Client: The target is a cytochrome c from Chromobacteriaceae, possibly a single domain of it.

Its sequence: MKKMLMASVALLLAAQAFAADPVSQRKDVFKQYKPVVGEMGKMVKGEIPYNKDQFAKQAAKLEQLSQQPWQYFPAGSGAGKTDAKAEIWSKPADWQKAIDNHKAATAKLKQVALTGDLAAIKAQFGATQQTCKACHKDFRKD

The starting minibinder, 86 residues long: QTQQQLLQQMQQQVLRNLQEQIDNNLDDFFDADDEDEDLSDEENDQLLQQNTQQYVQALVNGAPDEEQRRLRRRIRRRLRDRFFRW

Modelled complex:
Amino acid sequence: MKKMLMASVALLLAAQAFAADPVSQRKDVFKQYKPVVGEMGKMVKGEIPYNKDQFAKQAAKLEQLSQQPWQYFPAGSGAGKTDAKAEIWSKPADWQKAIDNHKAATAKLKQVALTGDLAAIKAQFGATQQTCKACHKDFRKD
Amino acid sequence: QTQQQLLQQMQQQVLRNLQEQIDNNLDDFFDADDEDEDLSDEENDQLLQQNTQQYVQALVNGAPDEEQRRLRRRIRRRLRDRFFRW
């Protein structure tokens, strides 16, 4: 009985050692934002030629990415090496509202991108940027 | 204030000003600079500190405008990498 009990405890500890670090997981998702937002921004600014199909592809990718990082903010994941503020966990309603605003903006950008209307695209890309900025002000360390 | 404290205050102000520029101009996110590297968070923070110190020194010493612009671009690159870090 003692040997079986010790083996069971060792297996549970080993399983926990295989669990991915949620801080690393959310950083990986946000790292994928960088090339997507960057290419879209260059088209909006006119630094590279606007291409309707390529912009719509990146807008769809951004919408997909915007669904993913929030699962990687469990309680306790604000300790250690992270730029996340404690307000994420102490103000969960405000946190969820910032998430919802961002998701709504990326979904609308995806839809507007399909029209090829560059003026509407620029306006919605700017509105999407404001959701990034607003979330950072309240929930990310400087 | 000591000279060290003044330089530290200048570094903080430079970082704040450049971060605000990035926050307000996300569509200016990728400069034409081809030196995009996959740095660890620690390496990025170290370079950000070094580049900021070099830039403040360049300002104090009246370095040529081209050197000042080059150092600002390096700082902005490090700050853009942090923009998506959580």
């Amino acid at each position: 009985m003692k040997k079986m009990l010790m083996a069971s405890v060792a297996l549970l500890l080993a399983a926990q050692a295989f669990a991915a670090d949620p801080v690393s997981q959310r950083k990986d998702v946000f790292k994928q934002y960088k090339p997507v937002v960057g290419e879209m921004g260059k088209m909006v600014k006119g630094e590279i030629p606007y291409n309707k199909d390529q912009f719509a592809k990146q807008a769809a990718k951004l919408e997909q990415l915007s669904q993913q990082p929030w699962q990687y903010f469990p309680a306790g994941s604000g300790a250690g090496k992270t730029d996340a503020k404690a307000e994420i966990w102490s103000k969960p309603a405000d946190w969820q509202k910032a998430i919802d605003n961002h998701k709504a903006a990326t979904a609308k950008l995806k839809q507007v991108a399909l029209t090829g209307d560059l003026a509407a695209i620029k306006a919605q890309f700017g509105a999407t940027q404001q959701t990034c900025k607003a979330c950072h002000k309240d929930f990310r360390k400087d | 204030q000591t000279q060290q404290q003044l330089l530290q205050q200048m570094q903080q102000q430079v970082l704040r000003n450049l971060q605000e520029q990035i926050d307000n101009n996300l569509d200016d996110f990728f400069d034409a600079d081809d030196e995009d590297e996959d740095l660890s968070d620690e390496e990025n923070d170290q370079l950000l500190q070094q580049n900021t110190q070099q830039y403040v020194q360049a300002l104090v010493n009246g370095a040529p405008d081209e050197e000042q612009r080059r150092l600002r671009r390096r700082i902005r690159r490090r700050l853009r990498d942090r923009f998506f870090r959580w």

What is the site like?

Consultant: Every structure and outcome here is a computational prediction, and none comes from an assay. The site spans lysine-rich helices and nearby loops. The binder's Phe83, Phe84 and Trp86 lie against largely hydrophobic patches, while its acidic residues pair with target Lys27, Lys34, Lys45 and Lys81. Each mutant is made from, and compared with, the best design so far, which we call the template.

Client: Is the binder worse than the template after Phe29Tyr?

Consultant: No, it is predicted to bind about the same, so the template stays. Neither ring at this loop position makes a lasting contact with the target, which probably leaves the added hydroxyl without a partner.

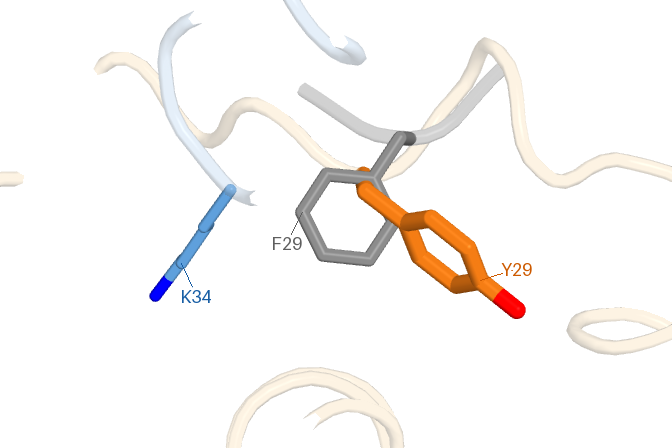
Phe29Tyr with target Lys34, showing the old side chain in gray, the new one in orange and the target residue in blue. These views use one predicted model apiece and draw its polar contacts as dashes; only those that persist from model to model count as bonds in the text.

Client: Would the Trp86Glu mutant bind better or worse than the template?

Consultant: Better, by prediction, and it becomes the template. The terminal tryptophan nestles among target Phe30, Phe73, Trp95 and Phe139. Glutamate gives that up for a salt bridge to target Arg26 and hydrogen bonds to Thr82 and the Asp83 backbone, despite Asp83's like charge. Contacts also shift around binder residues 26 to 31, so the gain may not be wholly local.

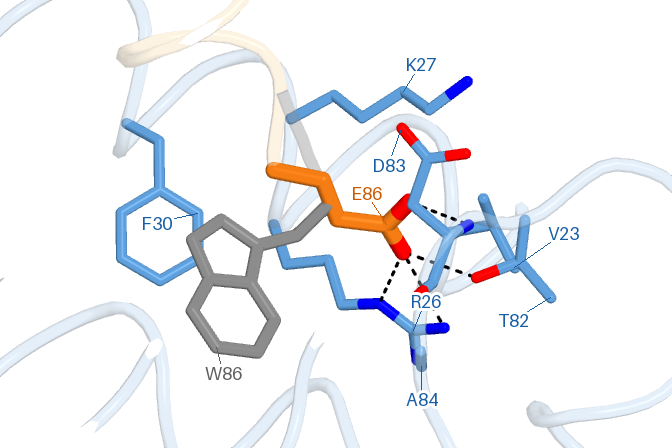
Trp86Glu with target Arg26, Lys27, Phe30, Thr82 and Asp83.

Client: Which binds more tightly, Arg82Asp or the template?

Consultant: The template, by a wide predicted margin. Arg82, in the binder's third helix, hydrogen-bonds through its backbone to target Arg140. The mutant cannot be placed reliably on the target. Aspartate reverses the charge and suits helices poorly, so it may unsettle this segment.

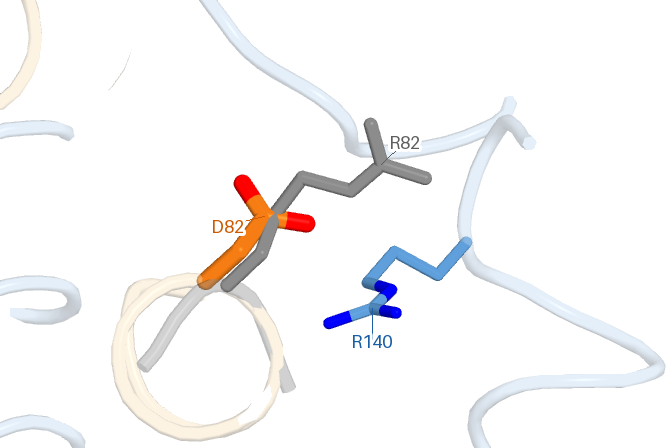
Arg82Asp with target Arg140.

Client: Does Asp27Tyr make it a worse binder?

Consultant: No, modelled binding improves, and the substitution is kept. In this loop, aspartate touches target Gly41 and Phe125 and hydrogen-bonds to Lys45 and Gln129. Tyrosine drops those bonds but keeps the packing, and binder Leu26 settles against target Gln129. An aromatic ring plausibly suits that nonpolar patch better than a charge does.

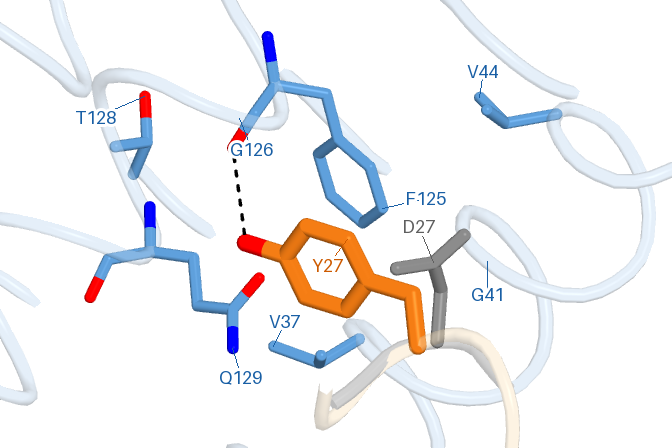
Asp27Tyr with target Gly41, Val44, Phe125 and Gln129.

Client: Would Phe29Asp bind better or worse than the template?

Consultant: Worse, in the prediction, so Phe29 stays. Phenylalanine only grazes target Lys45, and aspartate only grazes Glu47. However, binder Asp28 and Phe30 lose their backbone bonds to target Lys45, and binder Phe30 leaves target Lys34. Since tyrosine is tolerated, a ring here may help shape the loop.

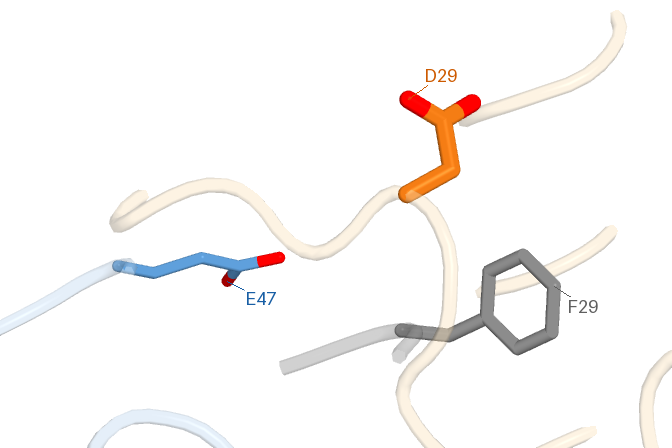
Phe29Asp with target Glu47, the old binder laid onto the new pose.

Client: Compare Phe84Tyr with the template: which binds more tightly?

Consultant: The template is expected to, by far. Both rings, at the end of the binder's third helix, rest on target Tyr33, Lys34 and Val37. Tyrosine adds a backbone bond to target Lys31, but binder Ala32 and Asp81 lose their packing against target Glu47 and Lys34, respectively. The hydroxyl may be hard to accommodate on this nonpolar surface.

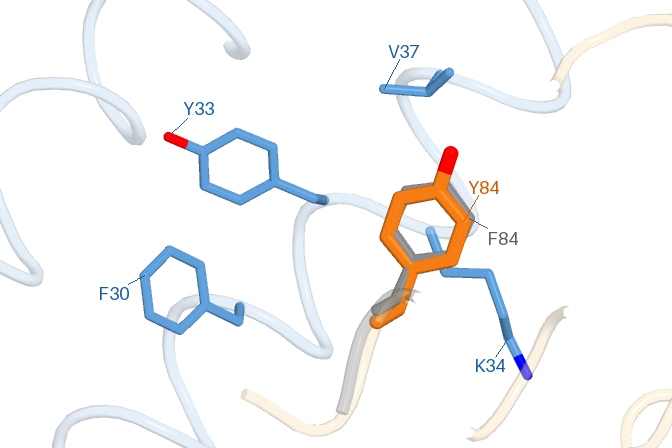
Phe84Tyr with target Phe30, Tyr33, Lys34 and Val37.

Client: Is the binder worse after Asp28Gln?

Consultant: No, it is computed to bind better and becomes the template. Either loop residue makes the same backbone hydrogen bond to target Lys45, so the contacts don't explain the gain. Removing a charge might ease repulsion within this very acidic loop.

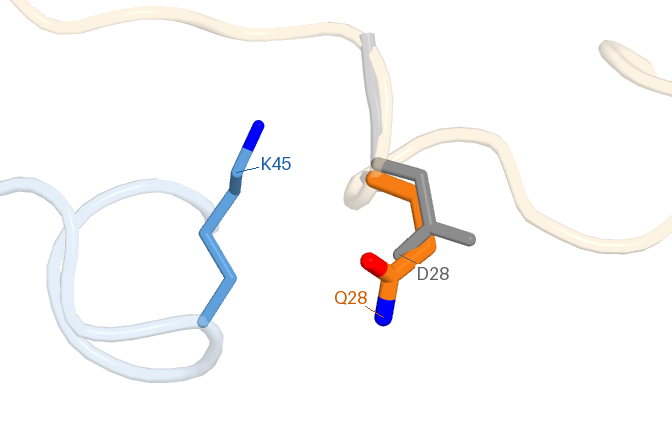
Asp28Gln with target Lys45.

Client: Would Tyr27Pro bind better or worse?

Consultant: Predicted binding is worse, and Tyr27 remains. In this template, tyrosine covers target Gly41, Val44 and Phe125, whereas proline misses Val44. Its shorter reach or its constrained backbone could account for the drop.

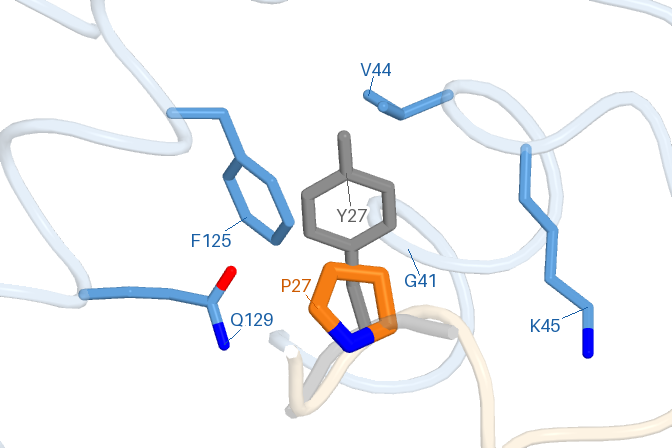
Tyr27Pro with target Gly41, Val44 and Phe125.

Client: Which holds the target more tightly, Asp41Gly or the template?

Consultant: The template, as modelled. Asp41, in the binder's second helix, forms salt bridges with target Lys27 and Lys31, while glycine makes no stable contact. New bridges from binder Asp38 to target Lys31 and from binder Arg85 to target Asp83 apparently fail to compensate. Glycine may also loosen the helix.

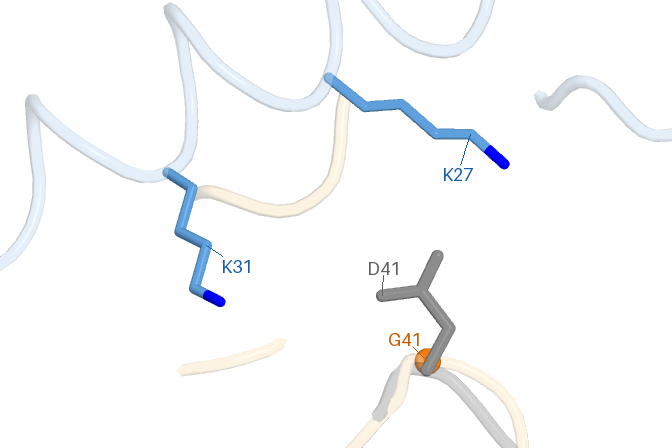
Asp41Gly with target Lys27 and Lys31.

Client: Does Arg80Ala leave the binder worse than the template?

Consultant: Yes, it is predicted to bind far worse. Arg80, in the third helix, sits near the like charge of target Lys34, and alanine has no lasting contact, so local charge doesn't explain it. Elsewhere, binder Asp23, Leu26 and Phe30 lose contacts with target Lys133, Gln129 and Lys34, respectively. Perhaps arginine supports the binder's own shape.

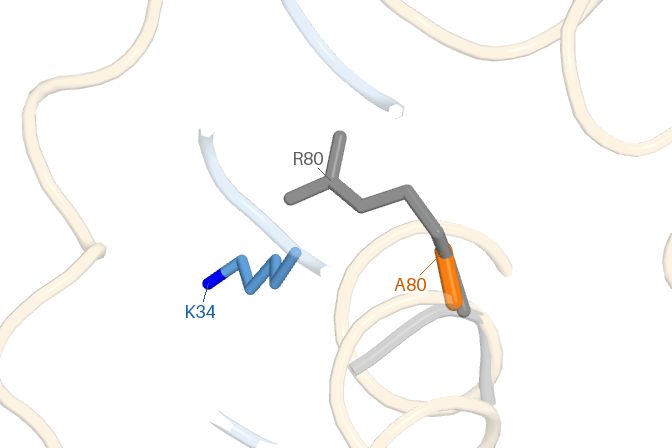
Arg80Ala with target Lys34.

Client: Would the Asp81Glu mutant bind better or worse?

Consultant: Worse than the template, as computed. Both acids at this third-helix position lie against target Lys34 and form a salt bridge with it, but in the mutant binder Phe30 no longer touches that lysine. The extra methylene may disturb how these residues fit around it.

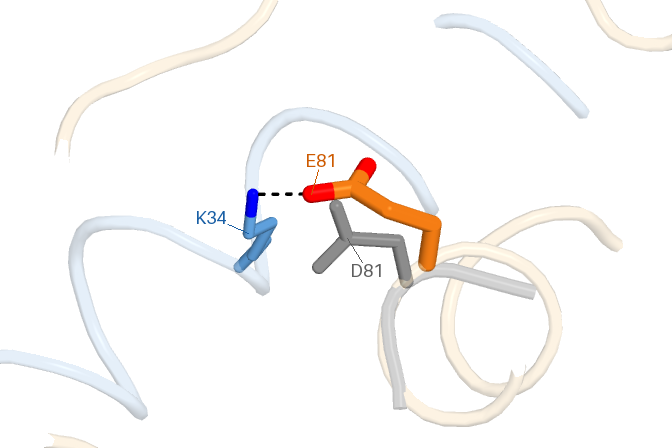
Asp81Glu with target Lys34.

Client: Between Glu86Arg and the template, which binds more tightly?

Consultant: The template, and the predicted gap is large. Arginine reaches target Phe30 and His136 but forfeits the salt bridge to Arg26, and binder Asp41 loses its bridge to target Lys31. A positive side chain is probably unwelcome near target Arg26 and Arg140.

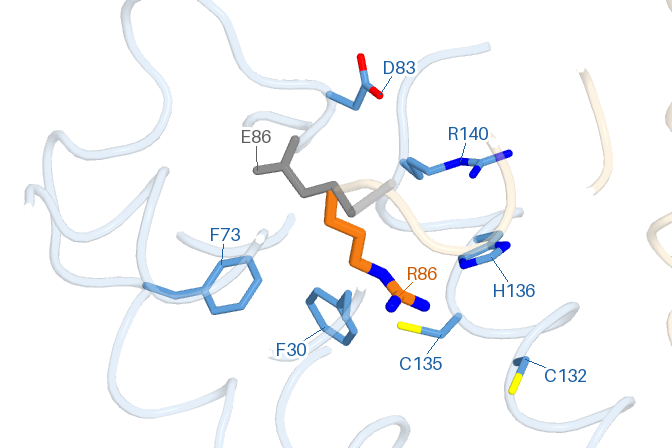
Glu86Arg with target Phe30, Asp83, His136 and Arg140.

Client: Is it a worse binder after Asn25Val?

Consultant: Yes, far worse in the prediction. This loop asparagine only brushes target Gln129, and the mutant has no trustworthy bound structure, so contacts offer little explanation. Asparagine can adopt backbone turns that branched valine resists, which might matter just after the first helix.

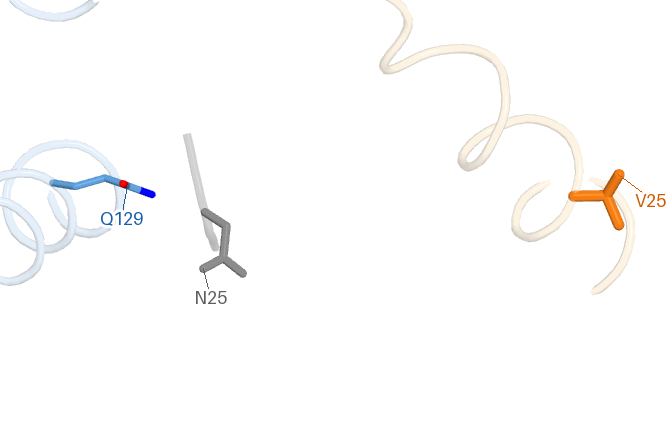
Asn25Val with target Gln129, the mutant laid onto the earlier design's pose.

Client: Would Asn24Thr bind better or worse than the template?

Consultant: Neither; modelled binding is about the same, and Asn24 stays. Both residues, in the first helix, hydrogen-bond to target Lys133 and, through the backbone, to Gln129. Threonine seems to fill the same polar role, and a new salt bridge from binder Glu20 to target Lys133 brings no evident benefit.

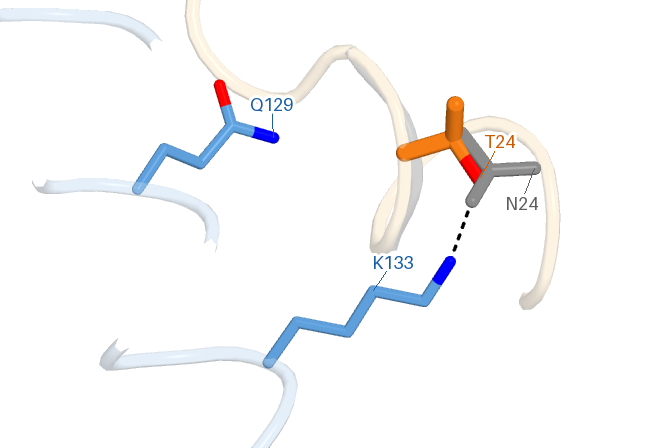
Asn24Thr with target Gln129 and Lys133.

Client: Compare Glu86Trp with the template: which binds more tightly?

Consultant: The mutant is predicted to, and it becomes the template. Tryptophan trades the salt bridge with target Arg26 for a pocket lined by target Phe30, Phe73, Trp95, Cys135, His136 and Phe139. Binder Arg85 also gains bonds to target Asp83 and Arg140. This reverses Trp86Glu, itself a gain, but the binder now carries Tyr27 and Gln28. The preference may depend on that background, though the contacts don't show how.

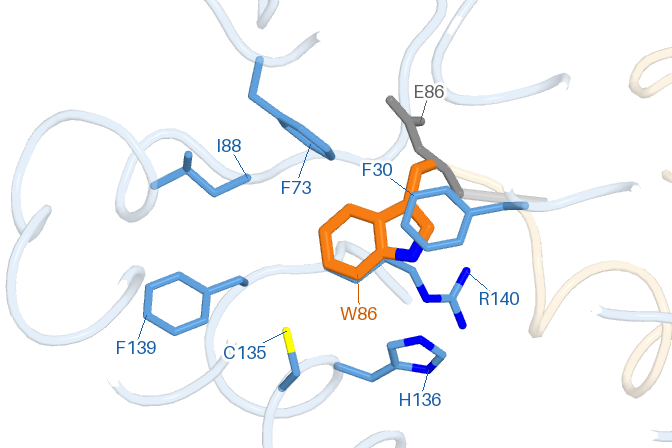
Glu86Trp with target Phe30, Phe73, Cys135, His136 and Phe139.

Client: Does Asn24Gln make the binder worse?

Consultant: No, it is expected to bind about the same, so the template is unchanged. Glutamine keeps the backbone bond to target Gln129 and loses the hydrogen bond to Lys133, which suggests that the latter contributes little.

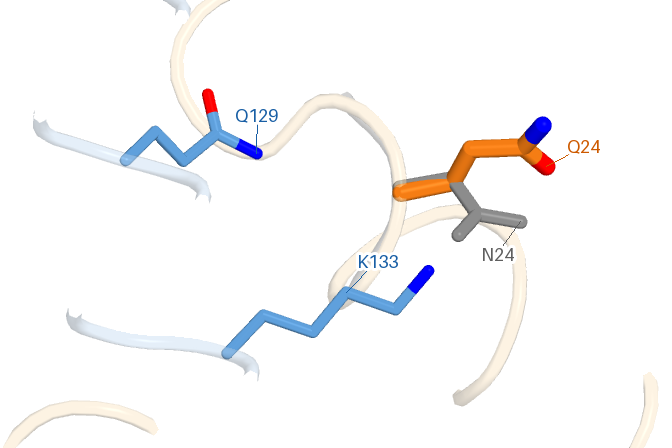
Asn24Gln with target Gln129 and Lys133.

Client: Would Phe84Gln bind better or worse than the template?

Consultant: Far worse, by prediction. Phenylalanine sits against target Tyr33, Lys34 and Val37, whereas the glutamine mutant finds no dependable placement. Together with Phe84Tyr, this suggests the patch needs a wholly nonpolar side chain.

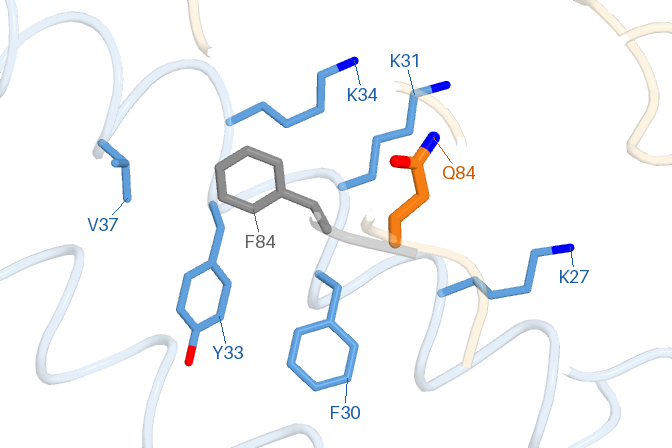
Phe84Gln with target Tyr33, Lys34 and Val37.

Client: Which design is best overall?

Consultant: The one carrying Asp27Tyr and Asp28Gln, with the original Trp86 restored. It is predicted to bind far better than the start, and its interface is modelled with confidence.

Its sequence: QTQQQLLQQMQQQVLRNLQEQIDNNLYQFFDADDEDEDLSDEENDQLLQQNTQQYVQALVNGAPDEEQRRLRRRIRRRLRDRFFRW

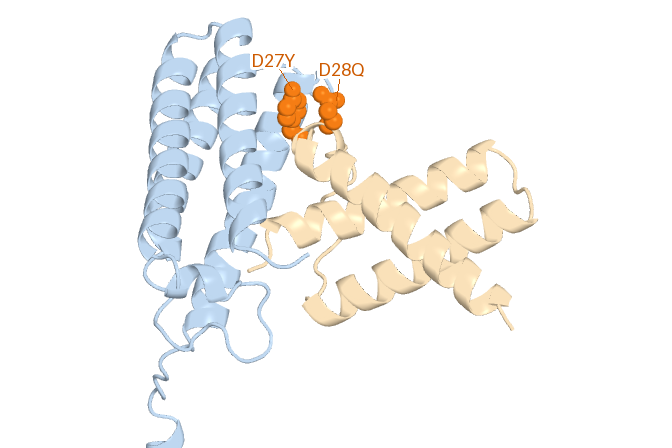
The final complex, with the target in pale blue, the binder in pale orange and the side chains that differ from the start as orange spheres.

Client: So what does this target want from a binder?

Consultant: The predictions favor aromatic anchors flanked by acids. On the binder, that means Tyr27 over target Gly41, Val44 and Phe125, Phe84 against target Tyr33 and Val37, and Trp86 in the aromatic pocket, although glutamate does better there in the starting background. Binder Asp41 and Asp81 supply the charges for target Lys27 and Lys34, while neutral glutamine is preferred to aspartate at binder position 28.

They also favor keeping the binder's Asn25, Arg80, Arg82 and a ring at 29, perhaps to hold its shape, whereas position 24 accepts threonine or glutamine. They argue against polar groups at 84, arginine at 86, proline at 27, glycine at 41, aspartate at 29 or 82, and even a slightly longer acid at 81.